Engineer: The target is a BlaI/MecI/CopY family transcriptional regulator from Bacillota: MPGWKLGQIESQFADIIWDNEPIQSGDLVQLSQEKLSWKKPTTYTVLRKLCQRGLFQNQAGIVTSVISRRDFRALRGQQLLDEYFEGSLVRLIRAITHRRQLSSQEITEIKRLLDKASDNTKKR

The starting minibinder is: DPESTEEPTEDQLLATIARILSKMKARGVTSPKGKRALLDQELEENPNSMAVRAAADVLFFIVEQQ

Modelled complex:
């Protein structure tokens, strides 16, 4: 889903909005300069791009999210799981435990945590 | 293409996931709320890492299944 990929800089900007929404666009410009060293035109250009992609909205200068940070992270996480592991937590666990670059203790802990997470989320 | 749309390699993603899960275990973090807080801390501590961002996204998804 192309609309769910954010580059590093876009991710930092999105976090500023999610941390401070609802926020006036002028205040967002100030925060973006303080945290990202962005100039005003850059902030408005990126904001417009993210609004066009459906992540945020700017209504009369007030910026709010269309998709919450939590929902965005969940959708992006599902996309990554699909891309790397065919949507399978079992394949993710297998890939981690098979790599042998991890300590045996770390591998054991990861396997147990992932097994627990999978069991806890199953519906019967 | 290397910055704004670049995904980490599978190796980078897996190594980062493994490190974060080991930290959760080492700190005794078991609740979904505690896991989300630790993931937020990882993102704050590593703001320039696409590998940490991707690993956190996967782990947020897994935590939401709990």
């Amino acid at each position: 889903m192309p609309g769910w990929k954010l580059g590093q800089i876009e991710s930092q900007f999105a976090d500023i909005i999610w941390d401070n929404e609802p926020i006036q666009s002028g205040d967002l410009v100030q925060l973006s300069q303080e945290k990202l060293s962005w100039k005003k035109p850059t902030t408005y250009t990126v904001l417009r791009k993210l609004c066009q992609r459906g992540l945020f909205q700017n209504q009369a200068g007030i910026v709010t999210s269309v998709i919450s940070r939590r929902d965005f992270r969940a959708l992006r996480g599902q996309q990554l799981l699909d891309e790397y592991f065919e949507g399978s937590l079992v394949r993710l666990i297998r890939a981690i435990t098979h790599r042998r670059q991890l300590s045996s203790q770390e591998i054991t802990e990861i396997k147990r945590l992932l097994d627990k997470a999978s069991d806890n989320t199953k519906k019967r | 293409d290397p910055e704004s749309t670049e995904e980490p390699t599978e190796d980078q993603l897996l190594a980062t996931i493994a490190r974060i899960l080991s930290k959760m275990k080492a700190r005794g973090v078991t609740s979904p709320k505690g896991k989300r807080a630790l993931l937020d801390q990882e993102l704050e501590e590593n703001p320039n890492s696409m590998a940490v961002r991707a690993a956190a996204d996967v782990l947020f998804f897994i935590v939401e299944q709990q």

Analyst: Every structure and effect on binding discussed here is computed rather than measured.

Engineer: What do Leu13 to Ile and Leu14 to Tyr do in the binder's first helix?

Analyst: The pair ranks worse than the starting design, our baseline. Neither version docks with confidence, so contacts cannot explain why.

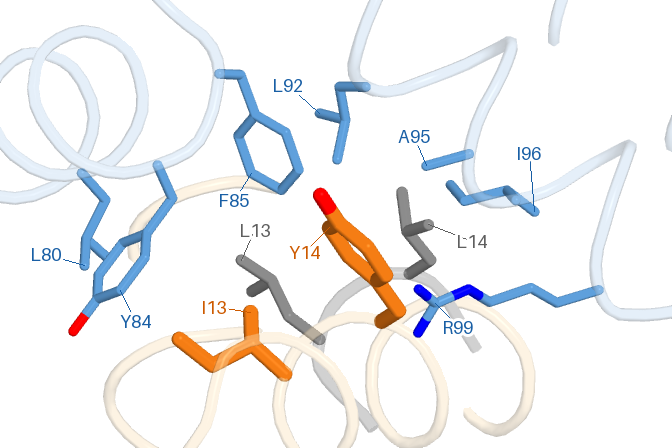
Leu13 to Ile and Leu14 to Tyr near target Tyr84, Phe85 and Ile96, with old side chains gray, new ones orange and target residues blue. Here and below, any dashes link polar atoms that lie close in one sampled model; the discussion ignores those that don't recur across predictions.

Engineer: And Ile17 to Arg in helix one, with Phe61 to Ile in helix three?

Analyst: That is a poorer predicted binder. Arginine puts a charge in a hydrophobic position, but with the docking unresolved, the cause is unclear.

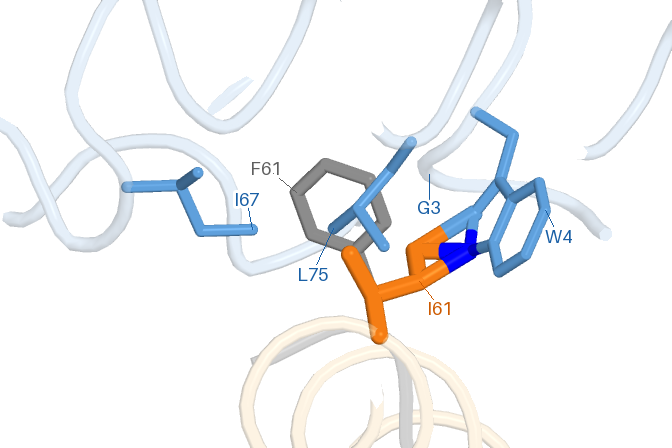
Phe61 to Ile near target Trp4, Ile67 and Leu75, with the old binder overlaid on the new pose.

Engineer: What about Glu10 to Gln, in helix one?

Analyst: It is predicted to be neutral. Removing this negative charge leaves the binder's placement uncertain, and the baseline stays.

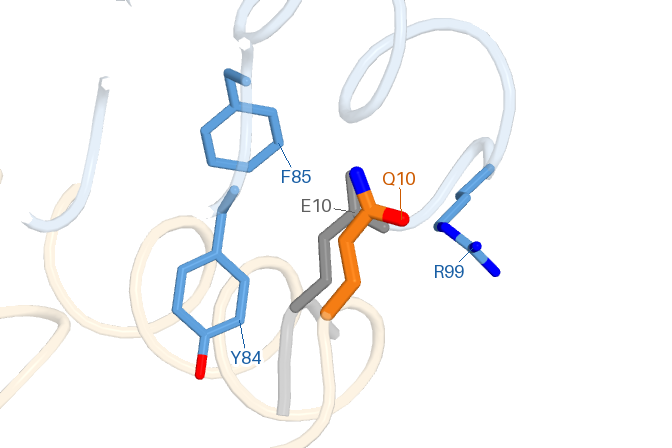
Glu10 to Gln beside target Tyr84, Phe85 and Arg99.

Engineer: Suppose Ile17 to Arg comes with Arg36 to Met, in helix two?

Analyst: The combination is predicted to be harmful, with no reliable interface. Both rounds containing Arg17 fall behind, though neither tests it alone.

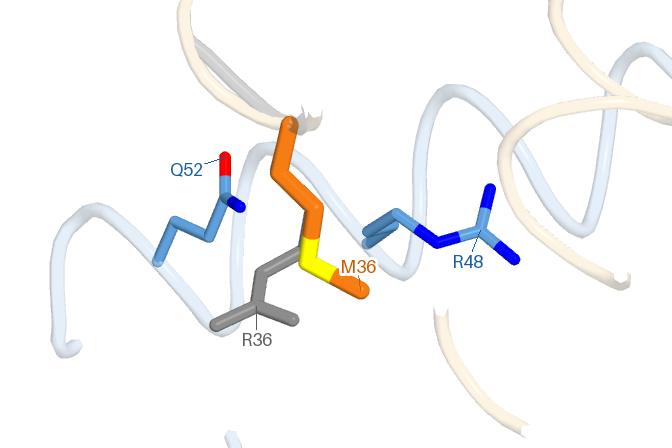
Arg36 to Met near target Arg48 and Gln52, with the old binder overlaid.

Engineer: How about Leu13 to Lys in helix one and Leu43 to Phe in helix two?

Analyst: They rank worse. One leucine becomes charged and the other aromatic, but no trustworthy pose shows which matters.

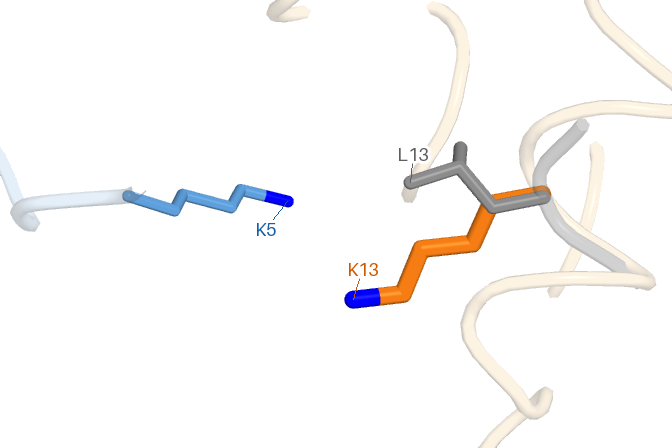
Leu13 to Lys near target Lys5, with the old binder overlaid.

Engineer: And Val58 to Arg with Ile62 to Ala, in helix three?

Analyst: These are predicted to be deleterious. Both remove hydrophobic surface, a possible cost that the uncertain docking cannot confirm.

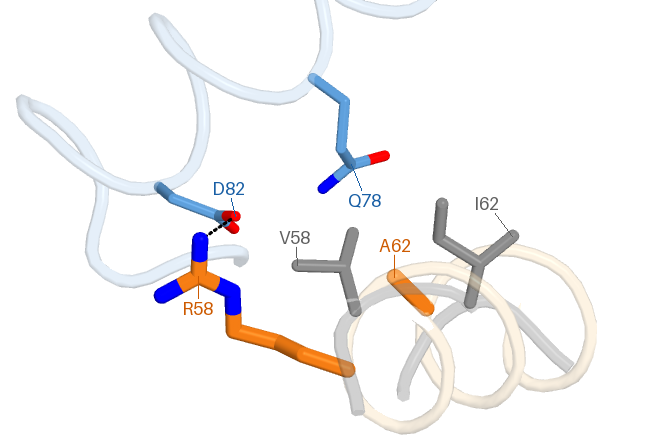
Val58 to Arg and Ile62 to Ala near target Gln78 and Asp82, with the old binder overlaid.

Engineer: What does Asn48 to Val do, in the loop before helix three?

Analyst: It makes a poorer predicted binder. Valine cannot form asparagine's side-chain hydrogen bonds, though no dependable contacts are available to check that explanation.

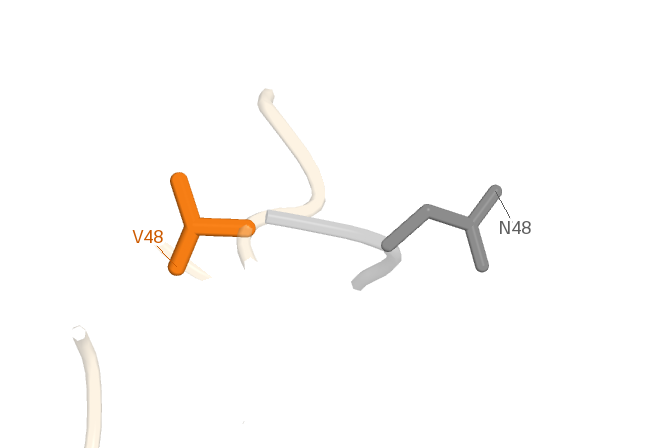
Asn48 to Val, with the old binder overlaid and no target residue close enough to draw.

Engineer: What of Ser4 to Pro in the N-terminal loop, plus Phe60 to Ile in helix three?

Analyst: The design ranks worse and its position on the target stays unsettled. The starting sequence remains the baseline.

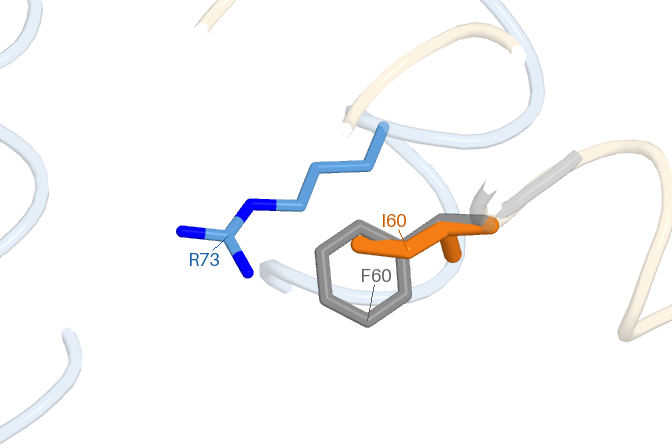
Phe60 to Ile near target Arg73, with the old binder overlaid.

Engineer: How do Glu10 to Lys and Asp11 to Glu fare, in helix one?

Analyst: They are predicted to be beneficial and enter the baseline. A confident pose now appears. Lys10 lies against the target's Tyr84 and Phe85 and hydrogen-bonds to the Tyr84 backbone, while Glu11 forms a salt bridge with target Arg99. Lysine may suit this spot because its long hydrocarbon stem can cover aromatic rings while its tip stays polar, but the two mutations share the credit.

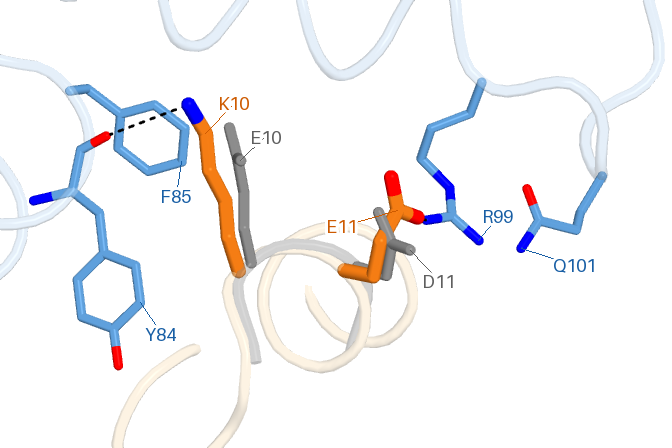
Glu10 to Lys and Asp11 to Glu beside target Tyr84, Phe85 and Arg99.

Engineer: What happens with Phe61 to Met alone, in helix three?

Analyst: We get a better predicted binder and a new baseline. Methionine keeps the ring's contacts with target Gly77, Gln78 and Leu81, but leaves Ala74. Binder Ala54 now meets target Leu80 and binder Asp57 pairs with target Arg76, although binder Phe60 loses target Arg70 and binder Glu3 nears the like-charged target Glu10. The slimmer, flexible side chain plausibly lets the helix settle better.

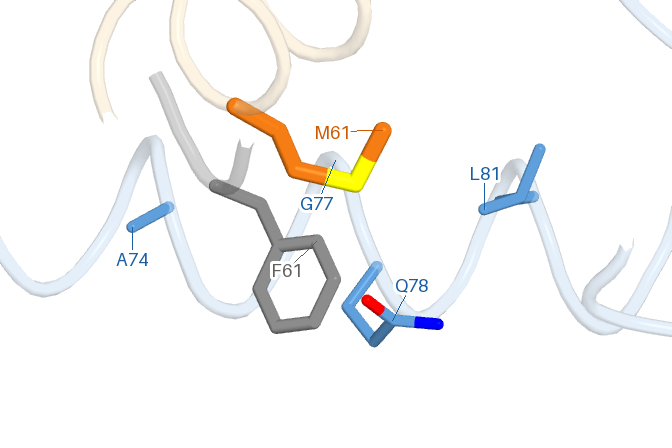
Phe61 to Met beside target Ala74, Gly77, Gln78 and Leu81.

Engineer: And Ala15 to Phe in helix one, with Asn48 to Asp in the loop?

Analyst: That pair is predicted to be harmful. Ala15 only grazes target Arg99, and phenylalanine reaches target Gln101 instead. Asn48 hydrogen-bonds to target Gln8 and Gln12, whereas aspartate keeps only Gln8, perhaps because it lacks the amide's donor group. Binder Ile17 also loses target Ile96, which new contacts with target Glu106 and Ile110 apparently do not offset.

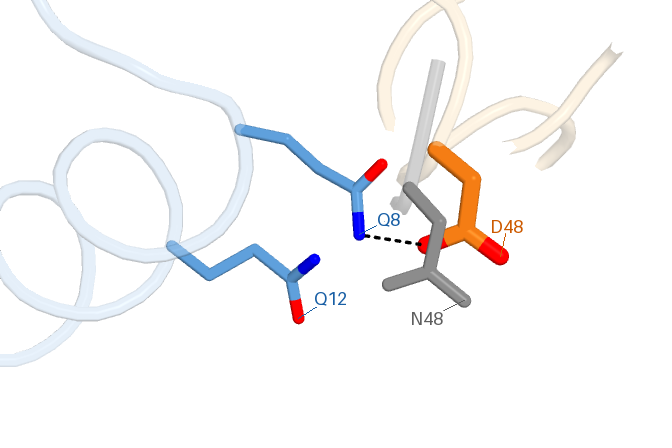
Asn48 to Asp beside target Gln8 and Gln12.

Engineer: What if Glu11 goes back to Asp, along with Phe60 to Met?

Analyst: It ranks worse. Position 11 still pairs with target Arg99, and position 60 still rests on target Arg73. Only binder Thr5's contact with target Gly7 disappears, so the contacts explain little.

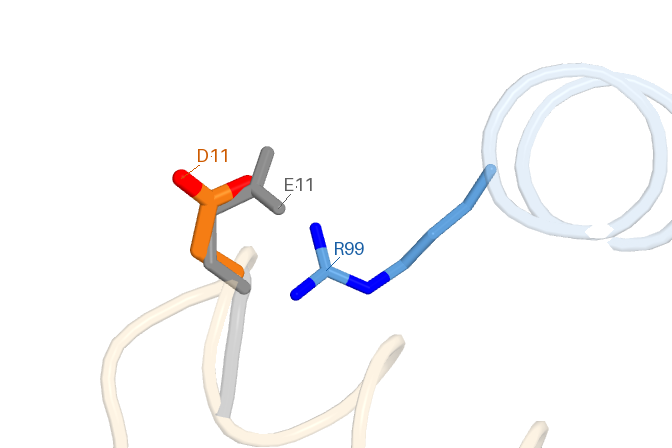
Glu11 to Asp beside target Arg99.

Engineer: How about Pro8 to Ser in the N-terminal loop, with Ala15 to Val?

Analyst: The result is a far poorer predicted binder. Pro8's backbone hydrogen-bonds to target Tyr84, while serine holds no stable contact, and Val15 merely brushes target Arg100. The loop also loses binder Glu7's salt bridge to target Arg76 and binder Thr5's contact with target Gly7. Proline's rigidity may hold this loop in place, though valine, which helices disfavor, could contribute to the drop.

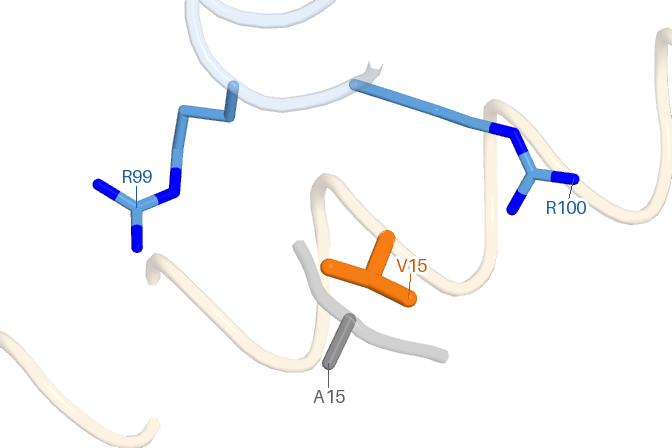
Ala15 to Val near target Arg99 and Arg100.

Engineer: And Leu14 to Val in helix one, with Asp57 to Asn in helix three?

Analyst: Together they are predicted to be helpful, and both are kept. Leu14 touches target Phe85 and Ala95; the shorter valine adds Ile96 and Arg99, suggesting a closer fit. Asn57 stays against target Arg76 without the salt bridge. Binder Met61 regains target Ala74, and the like-charge encounter at binder Glu3 disappears. Binder Glu11's salt bridge and binder Pro47's backbone bond to target Gln12 also go, so these polar links seem dispensable.

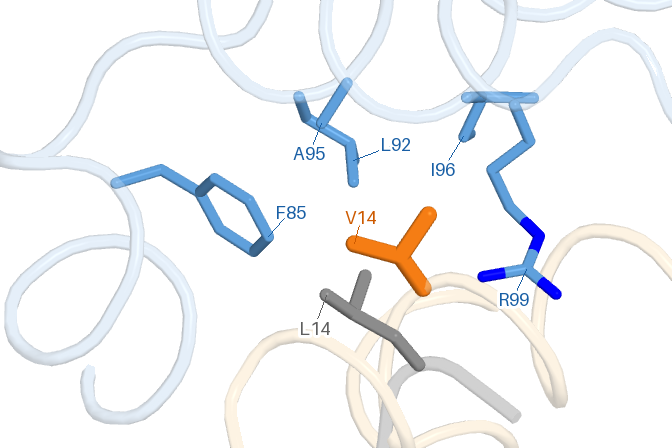
Leu14 to Val among target Phe85, Leu92, Ala95, Ile96 and Arg99.

Engineer: What do Ala15 to Trp and Ile17 to Val do, in helix one?

Analyst: They are predicted to be deleterious. For all its bulk, tryptophan only skims target Arg99, as alanine does. Ile17 sits against target Ile96, which the shorter valine hardly reaches, and binder Met61 loses target Ala74 and Leu81. The lost hydrophobic packing may outweigh new backbone bonds to target Gln12 and Asn120.

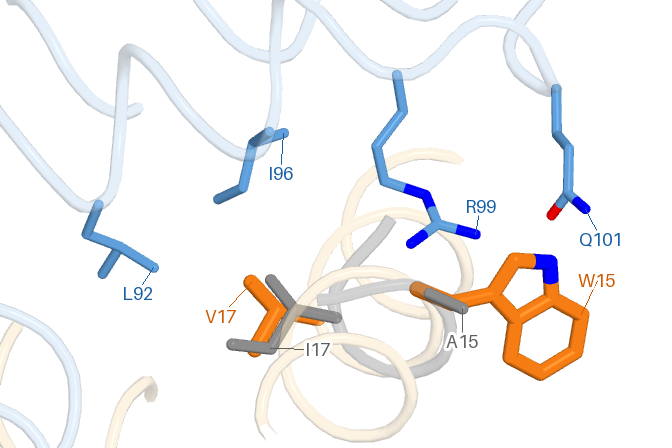
Ala15 to Trp and Ile17 to Val near target Ile96 and Arg99.

Engineer: What about Ser22 to Asp in helix one and Gln65 to Leu at the end of helix three?

Analyst: This ranks better and becomes the baseline. Ser22 has only glancing contact with target Leu102 and Glu106, whereas aspartate forms a salt bridge with target Arg100. Gln65 has no lasting partner, but leucine meets target Leu113 and its backbone hydrogen-bonds to target Lys116. Either the charge match or the hydrophobic match could explain the gain. Contacts with target Ser103 and Gln105 appear too, although binder Arg36 approaches the like-charged target Arg70.

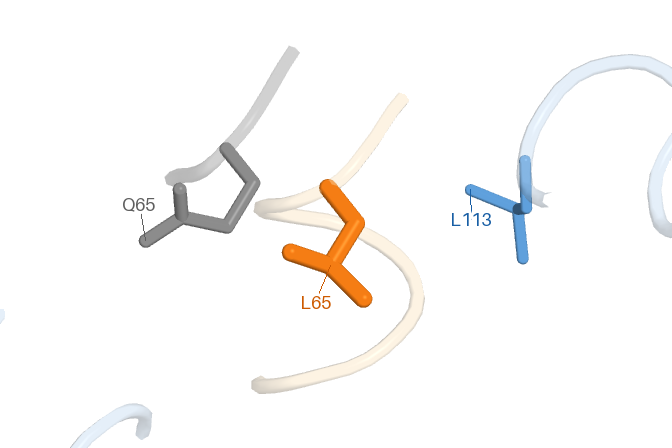
Gln65 to Leu beside target Leu113.

Engineer: And Glu7 to Trp in the N-terminal loop, with Asp22 to Tyr?

Analyst: That gives a poorer predicted binder. Trp7 still touches target Lys5 but gives up the salt bridge to target Arg76. Tyr22 trades the bridge to target Arg100 for contact with target Glu106, and binder Ile17 and Leu21 come away from target Ile96. Acids appear to suit these arginines better than aromatic rings do.

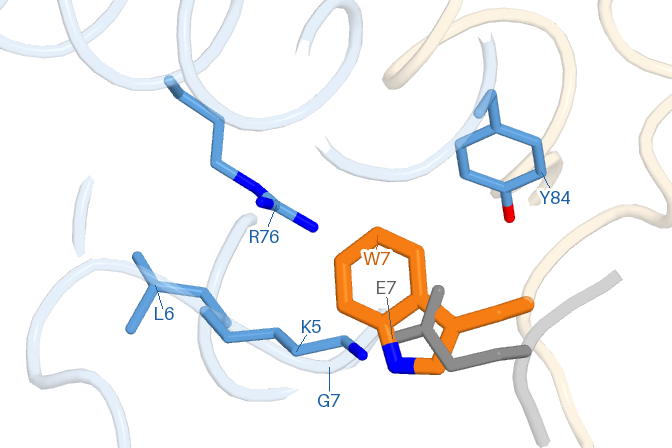
Glu7 to Trp near target Lys5, Arg76 and Tyr84.

Engineer: Which design comes out on top?

Analyst: The one carrying Lys10, Glu11, Val14, Asp22, Asn57, Met61 and Leu65. It ranks far better than the start, with a confident predicted interface: DPESTEEPTKEQLVATIARILDKMKARGVTSPKGKRALLDQELEENPNSMAVRAAANVLFMIVELQ

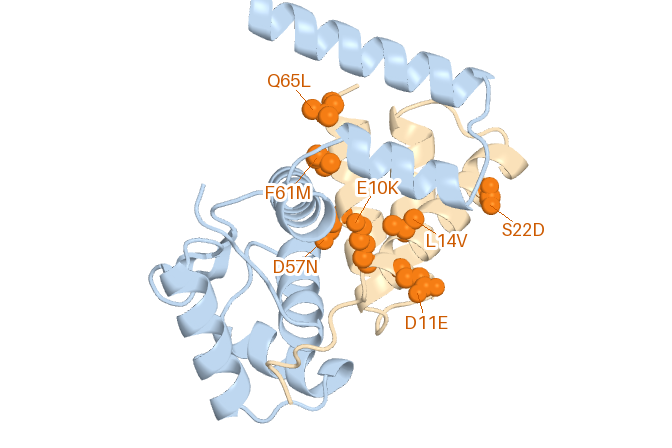
The final complex, with the target pale blue, the binder pale orange and side chains that differ from the start as orange spheres.

Engineer: So what does this target want from a binder?

Analyst: The predictions favor two helices with well-fitted, mostly nonpolar faces. In helix one, Lys10 and Leu13 cover the target's Tyr84 and Phe85, compact Val14 meets its Phe85 and Ala95, and Ile17 and Leu21 meet its Ile96. In helix three, Ala54 and Val58 cover target Leu80, flexible Met61 fits by target Gly77 and Leu81, and Ile62 and Leu65 reach target Leu113.

Around that core, they favor acids at binder positions 7 and 22 facing target Arg76 and Arg100, proline at 8, and an amide at 48 for target Gln8 and Gln12. They lean against enlarging binder Ala15, shortening Ile17, or putting charges at 13, 17 or 58, though those warnings all come from paired mutations.